Student: What is the target, and where does the binder sit on it?

Tutor: It is an antibiotic biosynthesis monooxygenase family protein from Streptosporangiales. The binder, a nanobody, covers a helical surface of mixed hydrophobic and arginine side chains, along with a neighbouring loop. All structures and outcomes here come from prediction, not measurement.

Student: The target's sequence is: MIAVTRFTVPAEEAESFTGQARSVLTALETMPGHDGGRLARAMDDQDLWLMITEWEGAGFYRRALSNFEVRMAILPLMTYMINEPGAYEPV

The starting nanobody is: EVQLVESGGGQVETGGSLRLSCQASGSVSSIIFDAWFRQRPGKEREFVATIDASSDEVTYGSSVKGRFTISRDNAKSTVYLQMNSLKPEDTAVYYCYALTVNRESWGQGTQVTVSS

How do they meet?

Tutor: Numbering runs sequentially along each chain, with no antibody scheme. In the binder's CDR1, Ile32 rests on target Arg62, Leu65 and Ser66, and Phe33 on target Arg71 and Met78. Asp52 and Glu57 of CDR2 form salt bridges with that same Arg71, while CDR3 follows the target loop from Met81 to Ala87. Each variant carries substitutions in the best nanobody so far, which we call the parent.

Student: What happens with Phe33 to Ile together with Glu57 to Gln?

Tutor: The modelled interaction gets much weaker. No reliable pose emerges, so the new contacts are unknown. Shrinking the ring that lies against target Arg71 and Met78 could hurt, as could neutralising a salt-bridge partner of Arg71, but the effects cannot be separated.

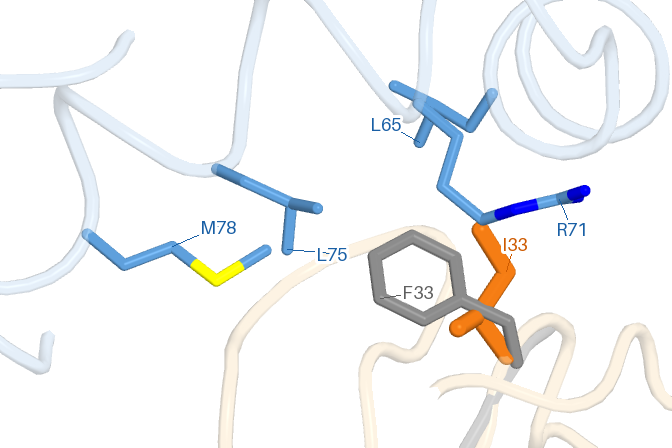
Phe33 to Ile, overlaid on the parent's pose, with the old side chain gray, the new one orange, and target Leu65, Arg71, Leu75 and Met78 blue. In every panel, a dashed line is a polar contact in that particular model; a bond that most other predictions lack is treated as absent in the text.

Student: And Glu104 to Gln, in CDR3?

Tutor: That is predicted to be helpful, and the variant becomes the parent. Glutamate lies against target Met81 and Asn83. Glutamine keeps the main-chain hydrogen bond to Asn83 and adds a bond to the backbone of Met81, while binder Trp106 gains contact with target Met78. An amide can donate a hydrogen bond to a backbone carbonyl and a carboxylate cannot, which may explain the gain.

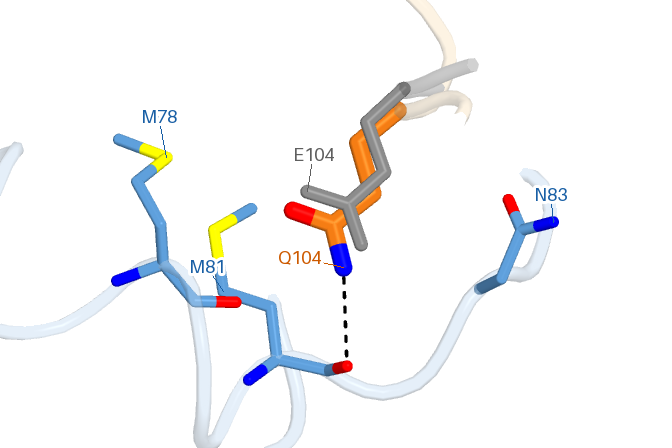
Glu104 to Gln beside target Met78, Met81 and Asn83.

Student: What about Val101 to Ile, in the same loop?

Tutor: Predicted binding is about the same, so the parent stays. Valine touches target Tyr61 and Arg62, whereas the longer isoleucine touches Met1, Ala58 and Tyr61. It seems to exchange contacts without a net benefit.

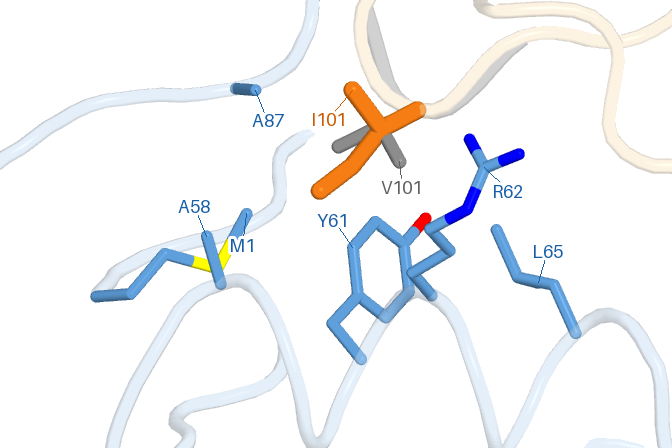
Val101 to Ile among target Met1, Ala58, Tyr61 and Arg62.

Student: Suppose Ile32 goes to Gln in CDR1, and Thr100 to Ala in CDR3?

Tutor: This is expected to be a much weaker binder. Gln32 still meets target Arg62 and Leu65 but leaves Ser66, and Ala100 gives up a faint contact with Leu65. Despite some new contacts elsewhere, the backbone of binder Ser30 and Ile31 releases target Arg62, and binder Glu57 loses its salt bridge. CDR1 may be sitting differently, though either substitution could contribute.

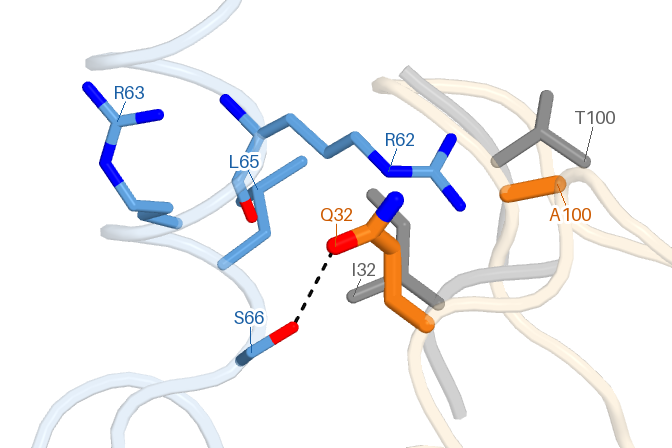
Ile32 to Gln and Thr100 to Ala, with target Arg62, Leu65 and Ser66.

Student: How about Asp52 to Trp in CDR2, plus Arg103 to Asn in CDR3?

Tutor: The pair is predicted to be very harmful, and the nanobody can no longer be placed with confidence. In the parent, Asp52 bonds to target Ser66 and Arg71, and Arg103 leans on target Pro85. A bulky indole replacing a small acid is a plausible cause, but it is not isolated.

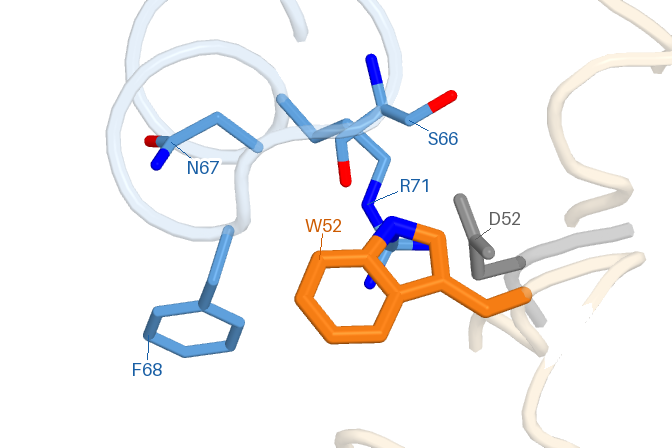
Asp52 to Trp near target Ser66, Phe68 and Arg71.

Student: What of Ile31 to Leu in CDR1, with Arg103 to Tyr?

Tutor: Modelled binding falls sharply. Leu31 keeps the backbone hydrogen bond to target Arg62, and Tyr103 lies on target Pro85 as arginine does. Binder Ser29 loses its backbone bond to Arg62, which hardly explains so large a drop.

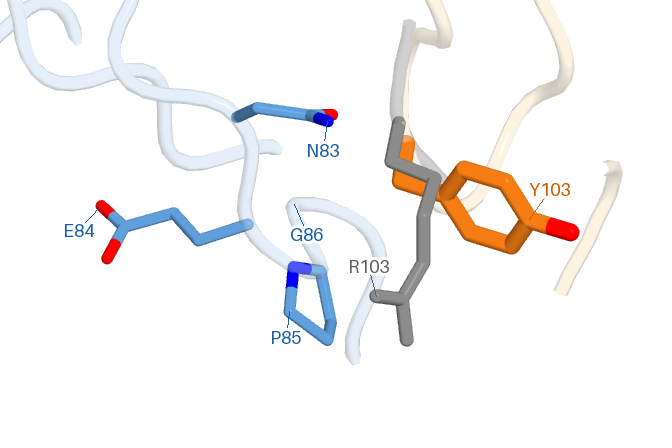
Arg103 to Tyr along target Asn83, Glu84, Pro85 and Gly86.

Student: And Thr50 to Ser, in CDR2?

Tutor: It is predicted to be harmless, but brings no gain and is not kept. Threonine only grazes target Arg71 and Leu75, while serine hydrogen-bonds to Arg71. A new hydrogen bond often just replaces one with water, which may be the case here.

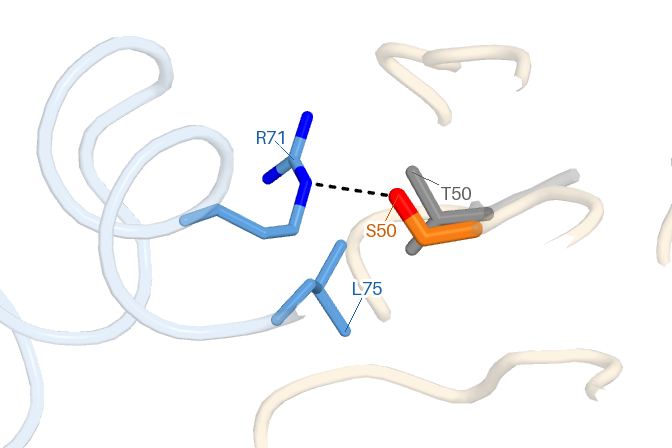
Thr50 to Ser with target Arg71 and Leu75.

Student: What does Phe33 to Tyr do?

Tutor: The modelled interaction gets weaker. Either ring contacts target Arg71 and Met78, although binder Ser29 loses its bond to target Arg62 in the variant. Perhaps the added hydroxyl is awkward to accommodate in a largely hydrophobic spot.

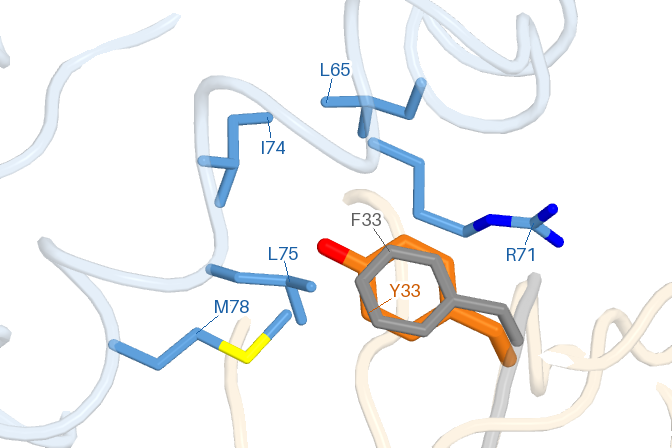
Phe33 to Tyr amid target Leu65, Arg71, Ile74, Leu75 and Met78.

Student: How does Ile31 to Trp fare?

Tutor: A far weaker binder is expected. The backbone bond from this position to target Arg62 survives, but binder Ser29 lets go of Arg62 and binder Leu99 of target Leu65. The large ring may disturb how the binder's loops sit together.

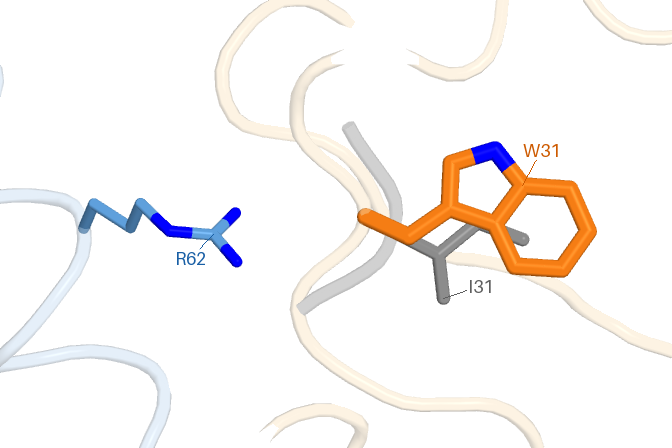
Ile31 to Trp with target Arg62.

Student: And next door, Ile32 to Leu?

Tutor: That is predicted to be harmful. Leucine retains target Arg62 and Leu65 but misses Ser66, and the backbone of binder residues 29 to 31 stops bonding to Arg62. Since the two side chains are hydrophobic isomers, shape probably matters: isoleucine branches at the beta carbon, right beside the backbone, and leucine further out.

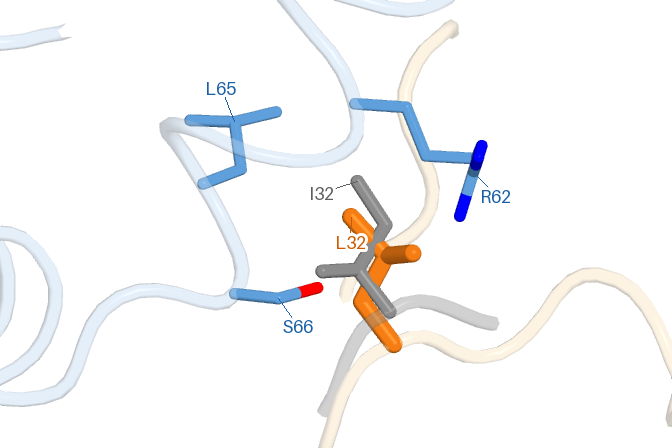
Ile32 to Leu against target Arg62, Leu65 and Ser66.

Student: What about Ile31 to Ser?

Tutor: The computed interaction weakens greatly. The backbone bond to target Arg62 fades to a glancing contact, and binder Thr59 comes off target Phe68. Although Ile31 binds through its main chain in the model, its side chain may brace CDR1 in a way that neither serine nor tryptophan can.

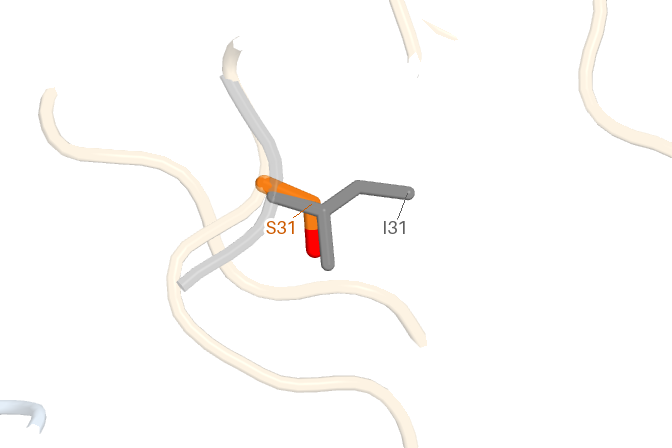
Ile31 to Ser, with no target residue near enough to draw.

Student: Suppose Ser30 to Glu, in CDR1, is combined with Val101 to Ile?

Tutor: The modelled interaction gets stronger, and both pass into the new parent. Glu30 keeps serine's backbone bond to target Arg62, and Ile101 adds target Ala87 to valine's contacts with Tyr61 and Arg62. Ile101 alone makes no difference, so the gain seems to need Glu30, by itself or in combination. An acid near Arg62 could be electrostatically favorable, though no salt bridge appears.

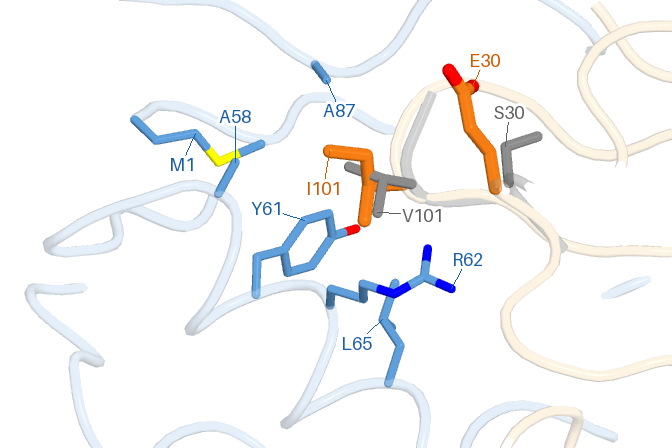
Val101 to Ile and Ser30 to Glu, with target Tyr61, Arg62 and Ala87.

Student: What happens with Ile32 to Glu?

Tutor: This variant is expected to bind more weakly. Glutamate forms a salt bridge with target Arg62 and still touches Leu65, but the Ser66 contact goes, as do the backbone bonds from binder Glu30 and Ile31 to Arg62. The charge pair apparently cannot repay those losses.

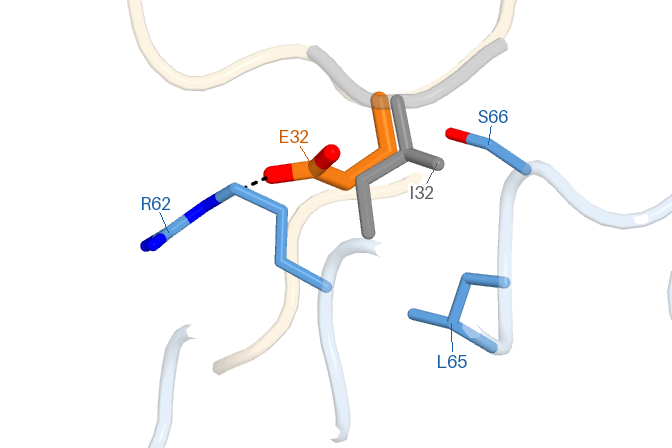
Ile32 to Glu facing target Arg62, Leu65 and Ser66.

Student: And Ser54 to Asn in CDR2, with Asn102 to Thr in CDR3?

Tutor: Together they are predicted to be harmful. Position 54 loses only a marginal contact with target Ser66. Thr102 preserves the main-chain pairing with target Gly86, but lacks asparagine's side-chain bonds to the backbone of Gly86 and Ala87 and its contact with Pro85. That makes position 102 the likelier cause, without proving it.

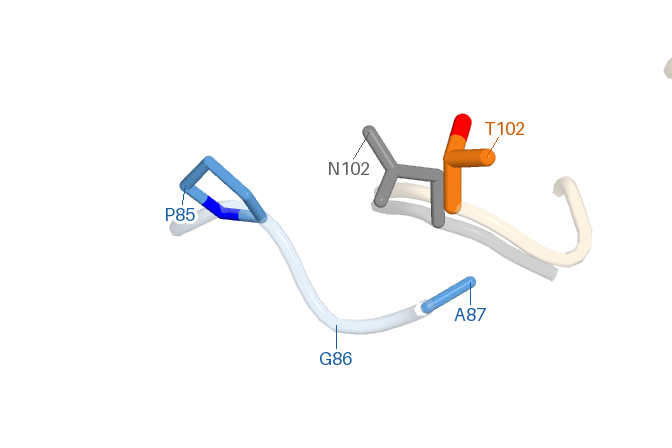
Asn102 to Thr beside target Pro85, Gly86 and Ala87.

Student: What about Arg103 to Tyr with Gln104 to Phe?

Tutor: Binding is modelled as weaker. Tyr103 keeps arginine's contacts with target Glu84 and Pro85. Phe104 spreads over target Met81, Ile82 and Asn83, but its ring cannot hydrogen-bond to the Met81 backbone. Binder Ser29 and Ile31 also release target Arg62, so the added packing may not offset the missing polar contacts.

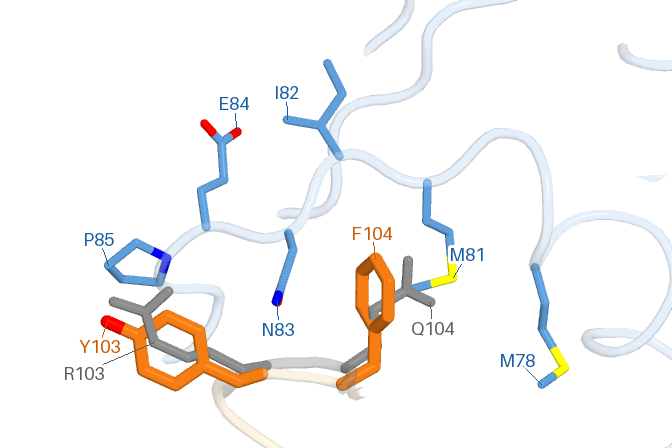
Gln104 to Phe and Arg103 to Tyr along target Met81 through Pro85.

Student: How do Ile32 to Val and Arg103 to His fare?

Tutor: This is expected to be a stronger binder, and it becomes the parent. Valine, beta-branched like isoleucine, holds on to target Arg62, Leu65 and Ser66. His103 stays on target Pro85 but leaves Glu84. These contacts suggest why valine fits, but do not explain the gain or show which substitution supplies it.

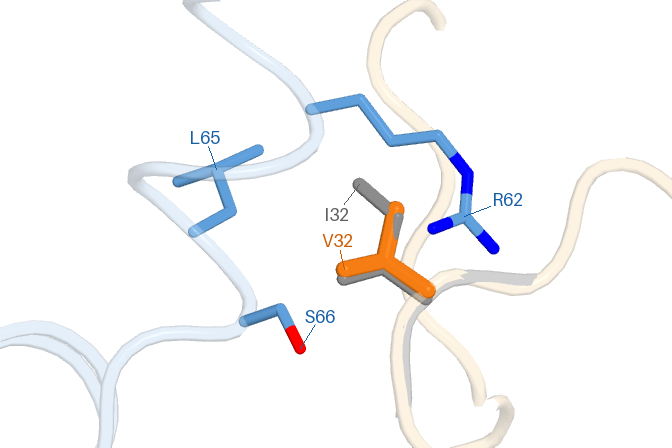
Ile32 to Val with target Arg62, Leu65 and Ser66.

Student: What follows from Val28 to Thr in CDR1, plus Asp52 to Val?

Tutor: The modelled interaction is essentially unchanged, and the parent stays. Neither residue at position 28 has a lasting target contact. Val52 trades the hydrogen bond to target Ser66 and the salt bridge with Arg71 for packing against Arg71. The acid thus looks dispensable here, perhaps because binder Glu57 still pairs with that arginine.

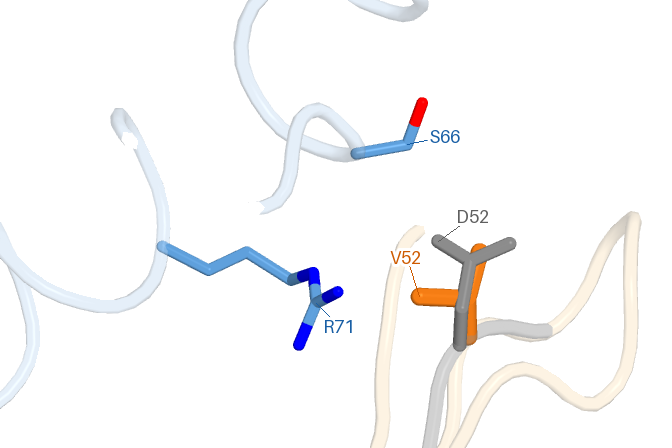
Asp52 to Val near target Ser66 and Arg71.

Student: And Asp34 to Asn, in CDR1?

Tutor: It is predicted to be neutral and is not carried forward. Neither side chain steadily engages the target. Hydrogen bonds appear from binder Ser29 to target Arg62 and from binder Gln104 to target Met78, without evident benefit.

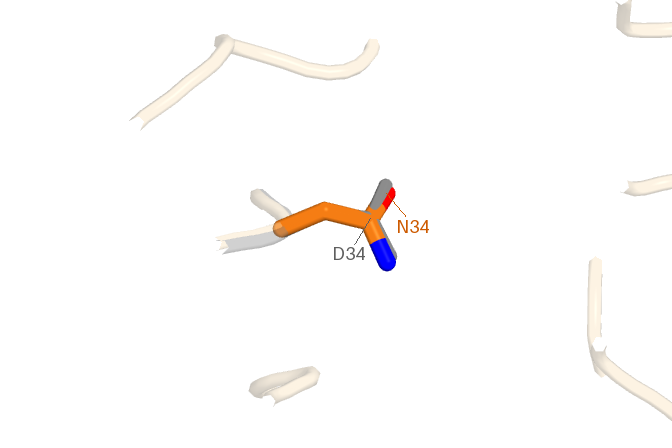
Asp34 to Asn, with no target residue close enough to show.

Student: Which design is best overall?

Tutor: The one carrying Ser30 to Glu, Ile32 to Val, Val101 to Ile, Arg103 to His and Glu104 to Gln. Its interface is confidently modelled, and it is predicted to be a much stronger binder than the start.

Its sequence is: EVQLVESGGGQVETGGSLRLSCQASGSVSEIVFDAWFRQRPGKEREFVATIDASSDEVTYGSSVKGRFTISRDNAKSTVYLQMNSLKPEDTAVYYCYALTINHQSWGQGTQVTVSS

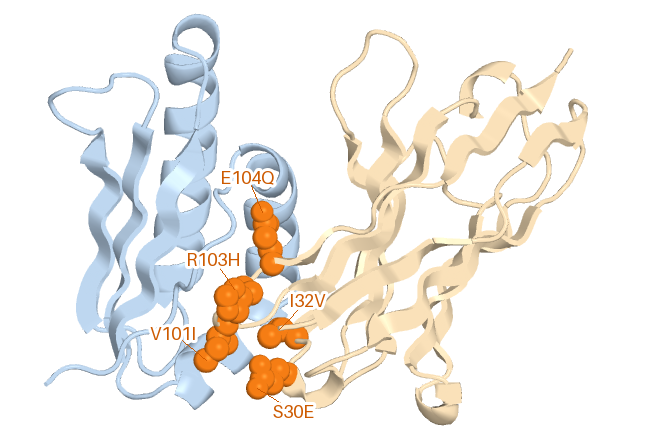
The final complex, with the target pale blue, the binder pale orange and the substituted side chains as orange spheres.

Student: So what does this target want from a binder?

Tutor: The predictions favor a CDR1 that offers its backbone to target Arg62, with isoleucine at 31 and a beta-branched hydrophobic residue at 32. Glutamate at 30 is favored alongside isoleucine at 101. Binder Phe33, Phe37, Phe47, Tyr97 and Trp106 cover the hydrophobic patch around target Leu75 and Met78, though only Phe33 is varied. Acids at 52 and 57 meet target Arg71, with valine apparently tolerated at 52. Along the target loop, the favored side chains are amides that bond to its backbone, Asn102 and Gln104.

The predictions argue against tryptophan or serine at 31, leucine or glutamate at 32, and tyrosine at 33. Less certainly, because those substitutions come in pairs, they also disfavor tryptophan at 52, tyrosine at 103, and giving up the amides at 102 and 104.